Reading a nanobody's interface with an acetyltransferase

The target is an acetyltransferase, or possibly one domain of it: MSTVEPNVILRGGPSTYLSEEQRICHVERLDEKLKLPRGDRYEHFEPTAESEVHEGVALRVFTWTGATQFAE

The binder is a nanobody that starts as: EVQLVESGGGLVQPGGSLRLSCAASGFLSSLDTVGWFRQAPGQEREFVAWIFNLNGATYYSDSAKGRFTISRDNAKNTVYLQMNSLKPEDTGVYFCAKTNILNSSPDDDISWGQGTQVTVSS

Here is the predicted structure of the unmutated complex.
């Protein structure tokens, strides 16, 4: 596992998909939408202008905006 | 282009175990998610498991939960699927899959390996 400082928190989406700990992560691009695979579909998270402080670290909020199927 | 090569398939009796490996031939970034799907003859590919490089999270299908474990060895650039308590319904070709979590151009599709056969038969 990388020791990179987290910078994002994922909010919303299916309640059983990610634990709170799994929602905290590091991404290299804070200005692009994320599409996380859940089973055979993508769950989409979009960056917002908001941040949350978690244990002294500012995390940019990405909010869930829906799901799509995989492209084939 | 990243190529995925599966190995570790074979013939096993019900209740047995197998460990599948998926070796990636290219760079996998923190934005890559790797997983496994399977396909029985005449069926559509079905999801088995994902492991996220982003945060190490794992996610399993209902049929895999409690019996299969996906894991990653970053030093070897390899993802594993440990399959325990195998049943005849687990028979199929197992495919390694990779996707990048950035929303990108329209051709940002899942990359698939060639597959490895798993047969569970008494």

The site centers on a target strand running from Leu34 to Arg38, with Tyr42 and Phe70 nearby and a further patch formed by Tyr17, Gln22 and Cys25. The nanobody meets it mainly through two binding loops, CDR2 and CDR3, with help from CDR1 and the framework. Numbering is sequential along each chain and follows no antibody scheme. Nothing here is measured: the structures are computed, and each outcome reflects how a structure prediction model rates that variant's interface.

With the starting design as the current lead, what happens if we mutate Asn100 to Lys in CDR3?

Prediction: The variant comes out level, and the lead stays as it is. Asn100 only grazes the target's Lys35, and the lysine finds no lasting partner. Next door, the binder's Ile101 loses touch with target Leu34, at no evident cost.

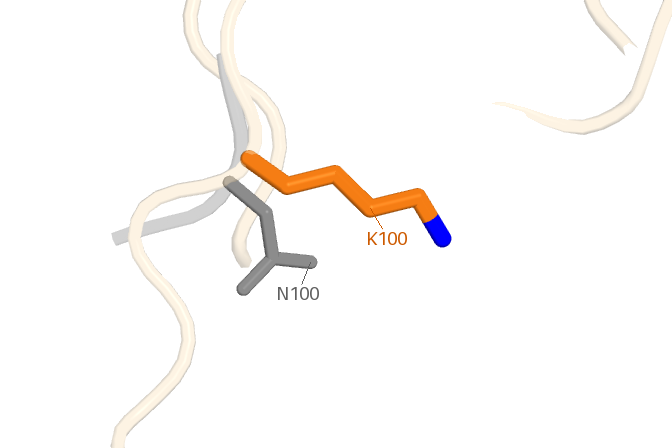
Asn100 to Lys, with the old side chain gray and the new one orange; target residues, blue in these close-ups, are too distant to appear here. In every panel, a dashed line is a polar contact in that particular model; the text counts only contacts that most of the models share.

Further along CDR3, how does Ile110 to Ser fare?

Prediction: It comes out behind the lead. Isoleucine rests against the target's Phe70, a hydrocarbon side chain on an aromatic ring. With serine, the model cannot place the binder reliably, so there are no new contacts to read. A small polar residue probably leaves that ring poorly covered.

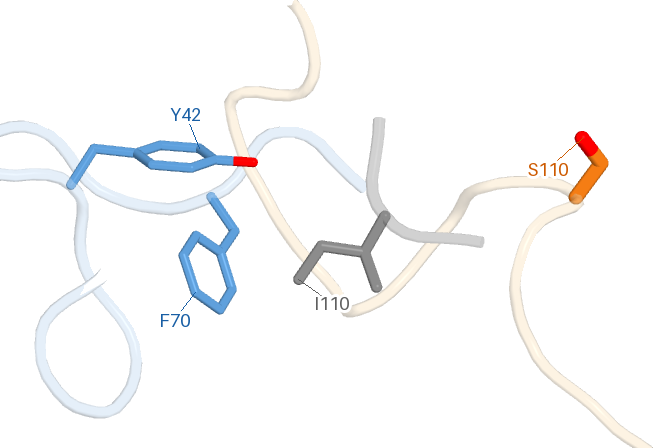
Ile110 to Ser beside target Tyr42 and Phe70, with the variant laid onto the earlier design's pose.

And Ile110 to Thr, at the same position?

Prediction: This one falls far behind, again without a dependable binding pose. Threonine branches as isoleucine does, but is shorter and carries a hydroxyl. Together, the two trials suggest that target Phe70 needs a nonpolar partner, though they do not explain why threonine fares worse than serine. Ile110 stays.

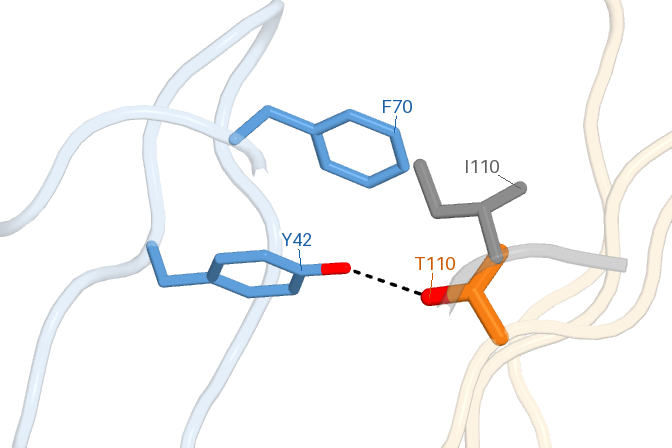
Ile110 to Thr, with target Tyr42 and Phe70.

What follows from Thr99 to Leu, near the start of CDR3?

Prediction: Leucine puts the design far behind and is dropped. Thr99 lies against the target's Pro37 and Tyr42 and hydrogen-bonds to the tyrosine. The variant's placement is too uncertain to interpret. Leucine both removes a hydroxyl and adds bulk, and this trial alone cannot separate the two effects.

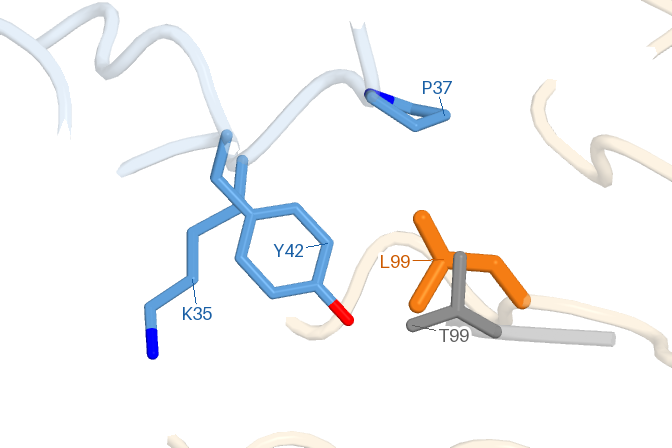
Thr99 to Leu among target Lys35, Pro37 and Tyr42.

Suppose we change Ile101 to Trp, also in CDR3. Where does the design stand?

Prediction: It stands behind the lead, which keeps its isoleucine. Ile101 lies along target Leu34, Lys35 and Leu36, its backbone hydrogen-bonded to that of Lys35. With tryptophan, no trustworthy pose emerges. Being hydrophobic is apparently not enough, and the broad rings may fit poorly where two backbones run so close.

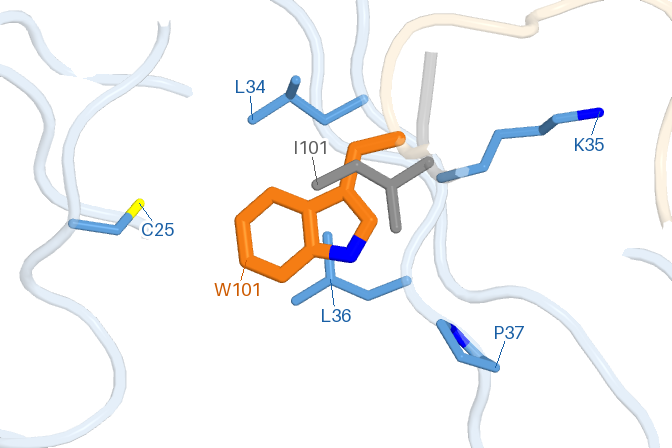
Ile101 to Trp, with target Cys25 and the stretch from Leu34 to Pro37.

Turning to CDR2, what does Phe52 to Ile do?

Prediction: The two designs come out about even, and phenylalanine remains. Its ring touches target Tyr17, Leu36 and Pro37, whereas isoleucine reaches only Leu36. The binder's Thr99 also slips away from Pro37. The full reach of the ring therefore seems dispensable.

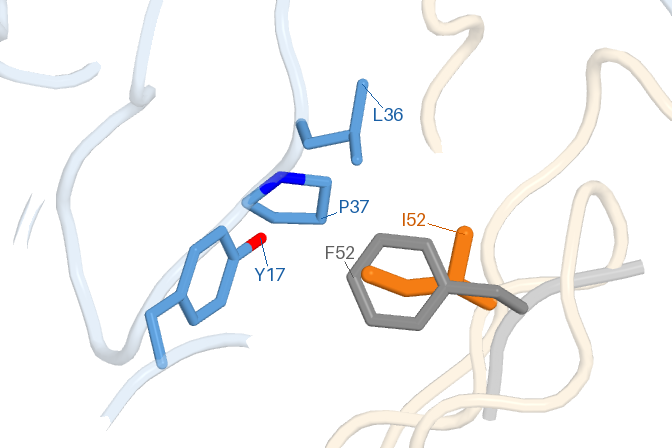
Phe52 to Ile, facing target Tyr17, Leu36 and Pro37.

Back in CDR3, what would you expect of Ile101 to Gln?

Prediction: Glutamine comes out behind and is not kept. The model is unsure where this variant sits, but a flexible amide is plausibly a poor substitute for isoleucine against target Leu34 and Leu36. Taken with tryptophan, it suggests that this position needs both nonpolar character and moderate size.

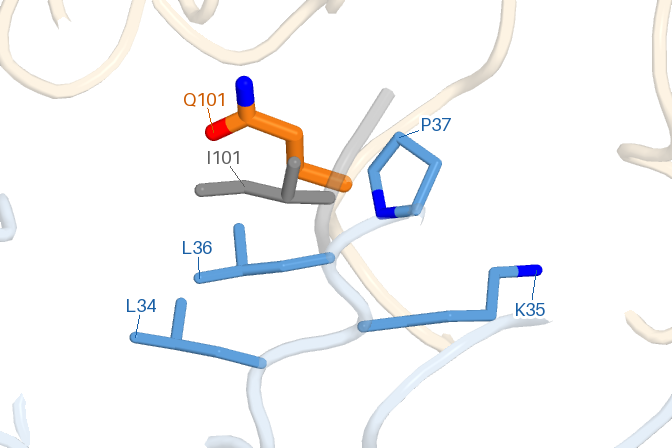
Ile101 to Gln alongside target Leu34, Lys35, Leu36 and Pro37.

What about Asn103 to Asp, which gives this CDR3 residue a negative charge with little change of shape?

Prediction: The variant comes out ahead and becomes the current lead. Asparagine contacts the target's Lys33 and pairs with its backbone through a hydrogen bond. Aspartate keeps all that, extends the contact to target Leu34 and Lys35, and hydrogen-bonds to target His44. A carboxylate is a good acceptor for histidine and suits a neighborhood of lysines, which likely accounts for the gain.

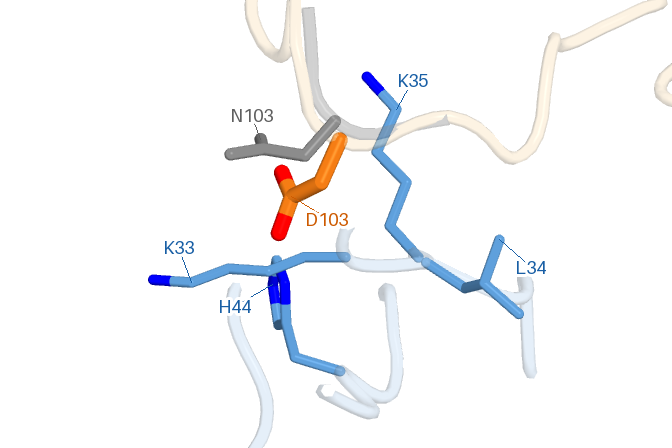
Asn103 to Asp, with target Lys33, Leu34, Lys35 and His44.

With Asp103 in place, how does Ala57 to Leu in CDR2 compare?

Prediction: It lands behind, so alanine is retained. Either residue touches Gln22 on a target helix, and leucine picks up no new partner. The contacts give no clear cause, although a larger greasy group may sit awkwardly beside a polar glutamine.

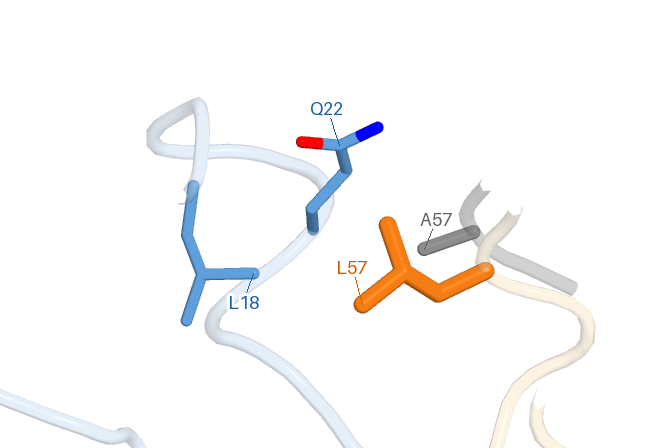
Ala57 to Leu near target Leu18 and Gln22.

What if CDR3 takes the mutation Thr99 to Ala?

Prediction: The result is roughly a tie, and the lead keeps threonine. Alanine still touches target Tyr42 but gives up the hydrogen bond to it, along with the contact to target Pro37. Since the hydroxyl can go at so little cost, leucine's earlier trouble probably comes from its size.

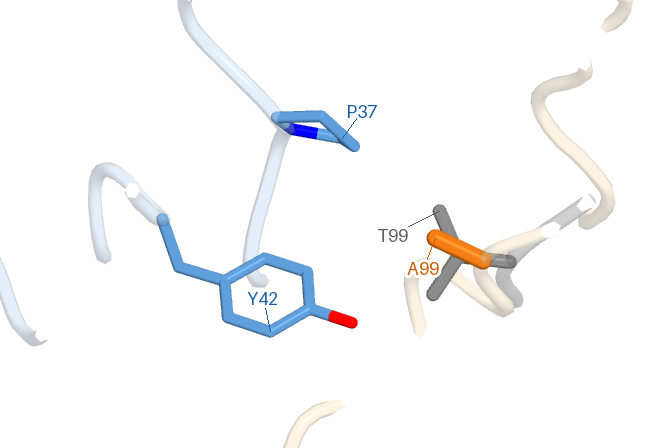
Thr99 to Ala beside target Pro37 and Tyr42.

Where does Phe52 to Leu, in CDR2, leave the design?

Prediction: It finishes neither ahead nor behind, and Phe52 stays. Leucine holds on to target Leu36 and Pro37 but misses Tyr17. Elsewhere the binder's Trp50 settles against target Gly39 and its Asn55 against Gln22, while its Asp107 forms a salt bridge with Lys35 and its Thr99 leaves Pro37. Contacts can rearrange considerably without shifting predicted binding.

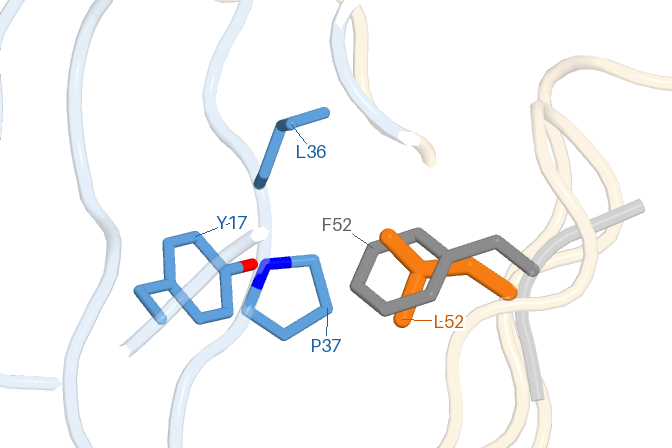
Phe52 to Leu, with target Tyr17, Leu36 and Pro37.

Leu54 to Ile moves a methyl branch in CDR2. What is the effect?

Prediction: Isoleucine pulls ahead and joins Asp103 in the current lead. Both isomers lean on the target's Cys25, and the differences appear in their neighbors. The binder's Asn55 now touches Cys25 and hydrogen-bonds to the backbone of target Ile24, while the backbone of binder Thr58 bonds to target Gln22. Branching closer to the main chain may settle the loop into a better fit.

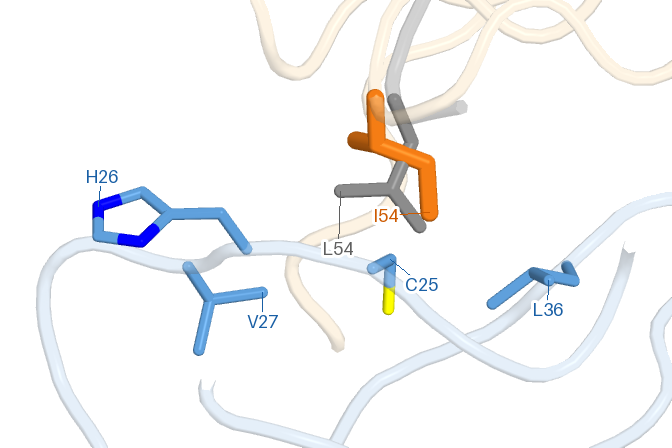
Leu54 to Ile, with target Cys25, His26, Val27 and Leu36.

How does this lead respond to Phe52 to Tyr, which adds a hydroxyl to the ring?

Prediction: The variant runs level and is not adopted. Tyrosine lies against target Tyr17 and Pro37, hydrogen-bonding to the former and to the backbone of the latter, but lets go of Leu36. Meanwhile binder Asn55 loses its links to target Ile24 and Cys25, and framework Phe37 parts from target Asp40. Gains and losses may simply cancel.

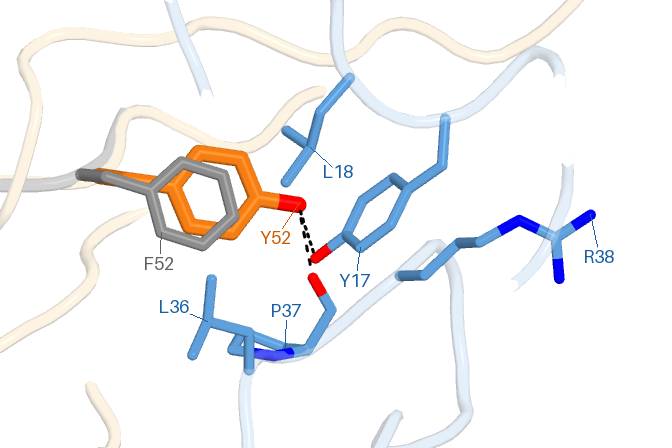
Phe52 to Tyr amid target Tyr17, Leu18, Leu36, Pro37 and Arg38.

Over in CDR1, what comes of Thr33 to Ala?

Prediction: Alanine comes out far ahead and is carried into the current lead. Both residues sit against the target's Pro37, so the contacts alone do not explain the jump. One possibility is that a methyl group fits the nonpolar proline ring more comfortably, with no hydroxyl to bury.

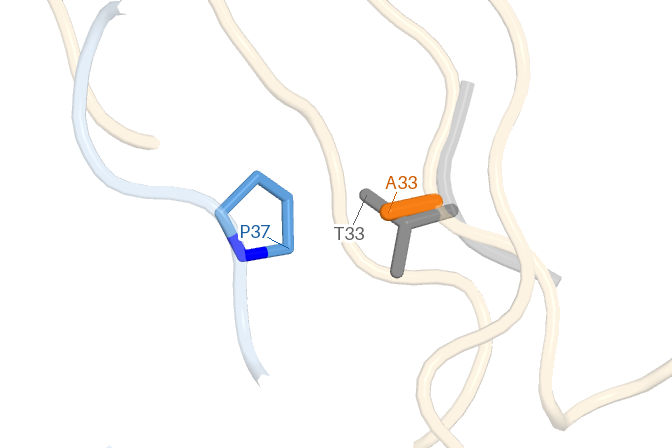
Thr33 to Ala next to target Pro37.

Consider Tyr59 to Asp in CDR2. Which way does it go?

Prediction: The design drops far behind, and tyrosine stays. Tyr59 lies against target Tyr17 and Arg38, while aspartate abandons both for a hydrogen bond to the backbone of target Gly39. Binder Trp50 gains contact with that glycine, but binder Asn55 loses its hold on Ile24 and Cys25, and Thr58 its bond to Gln22. No salt bridge to the arginine appears. The broad ring seems to suit this surface and to brace the rest of CDR2.

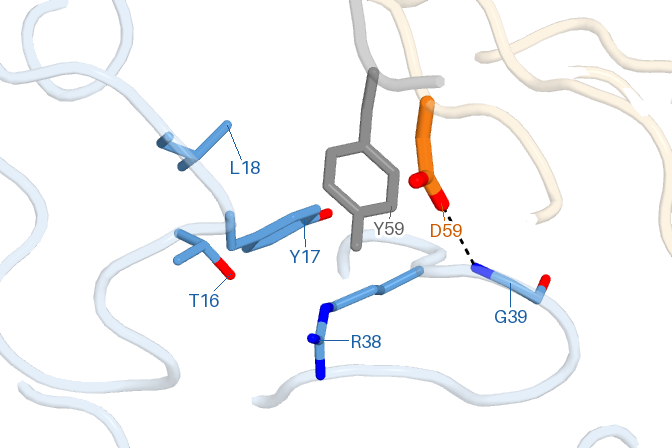
Tyr59 to Asp, with target Thr16, Tyr17, Leu18, Arg38 and Gly39.

What does Ser105 to Tyr do in CDR3?

Prediction: It keeps pace with the lead, which retains serine. Either residue hydrogen-bonds to target Lys35 through its own backbone, and the added ring finds nothing to engage. This is presumably why the side chain makes so little difference.

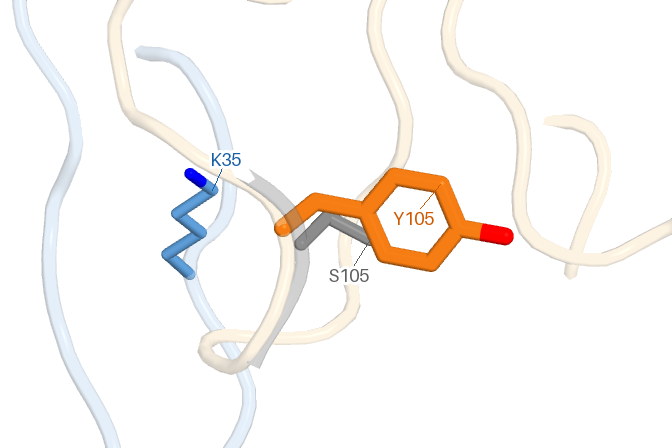
Ser105 to Tyr near target Lys35.

And if we mutate Leu102 to Asp, right beside the binder's Asp103?

Prediction: This aspartate leaves the design far behind and is discarded. Leucine rests on the target's Glu32, whereas aspartate keeps no consistent partner, perhaps because the two negative charges repel. Binder Ile101 loses its backbone bond to target Lys35 and its contact with Leu36, and binder Thr99 its bond to Tyr42. The binder's Asp108 gains a salt bridge to Lys35, contact with Tyr42 and a backbone bond to Ala71, but these apparently cannot make up for the disturbed pairing along the strand.

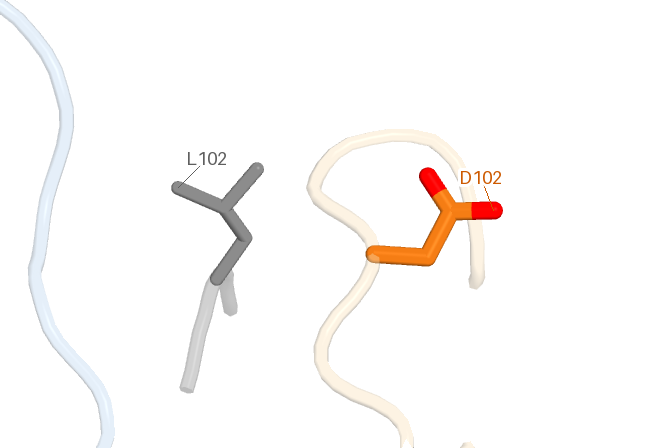
Leu102 to Asp, with the old binder laid onto the new pose and no target residue near enough to draw.

How about Ser104 to Gly, in the same loop?

Prediction: Glycine comes out far behind, so serine remains. Neither residue is in sustained contact with the target, yet neighboring Ser105 loses its backbone hydrogen bond to target Lys35. Glycine frees the main chain, so the likely cost is a loop less able to hold its shape.

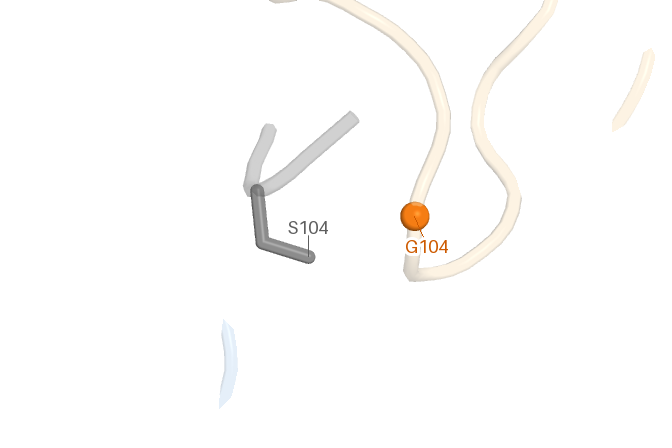
Ser104 to Gly, with the old binder overlaid on the new pose and no target residue within drawing range.

The best design overall combines Thr33 to Ala, Leu54 to Ile and Asn103 to Asp. It comes out far ahead of the start in the prediction, with a confidently modelled interface, and reads: EVQLVESGGGLVQPGGSLRLSCAASGFLSSLDAVGWFRQAPGQEREFVAWIFNINGATYYSDSAKGRFTISRDNAKNTVYLQMNSLKPEDTGVYFCAKTNILDSSPDDDISWGQGTQVTVSS

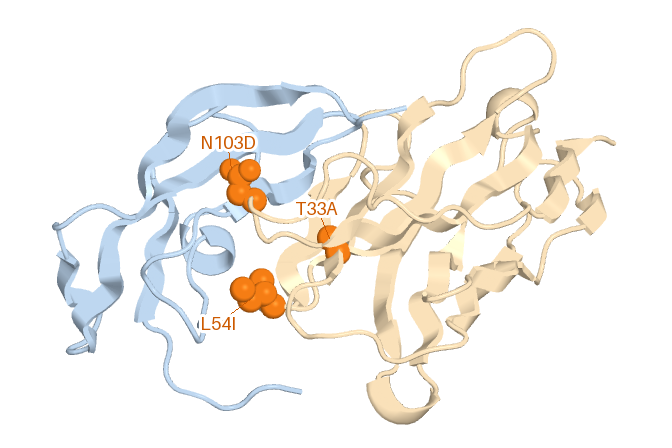
The whole final complex, with the target pale blue, the binder pale orange and the side chains that differ from the start as orange spheres.

What, then, does this target want from a binder? The predictions favor a CDR3 that pairs backbone to backbone with target Lys33 and Lys35. Along that stretch they prefer a medium-sized hydrophobe, Ile101, against the target's leucines, and an acid, Asp103, beside its His44. To either side, they favor the binder's nonpolar Ile110 on target Phe70, its aromatic Tyr59 on Tyr17 and Arg38, and its branched Ile54 on Cys25.

Small side chains do best at binder positions 33, 57 and 99: alanine at the first two, and threonine or alanine at the third. Position 52 accepts several aliphatic and aromatic residues, and positions 100 and 105 tolerate the mutations tried. The predictions argue against leucine at 57 or 99, tryptophan or glutamine at 101, small polar residues at 110, and aspartate at 59 or 102. They also disfavor glycine at 104, where a residue with no firm contact of its own appears to support the bond its neighbor makes.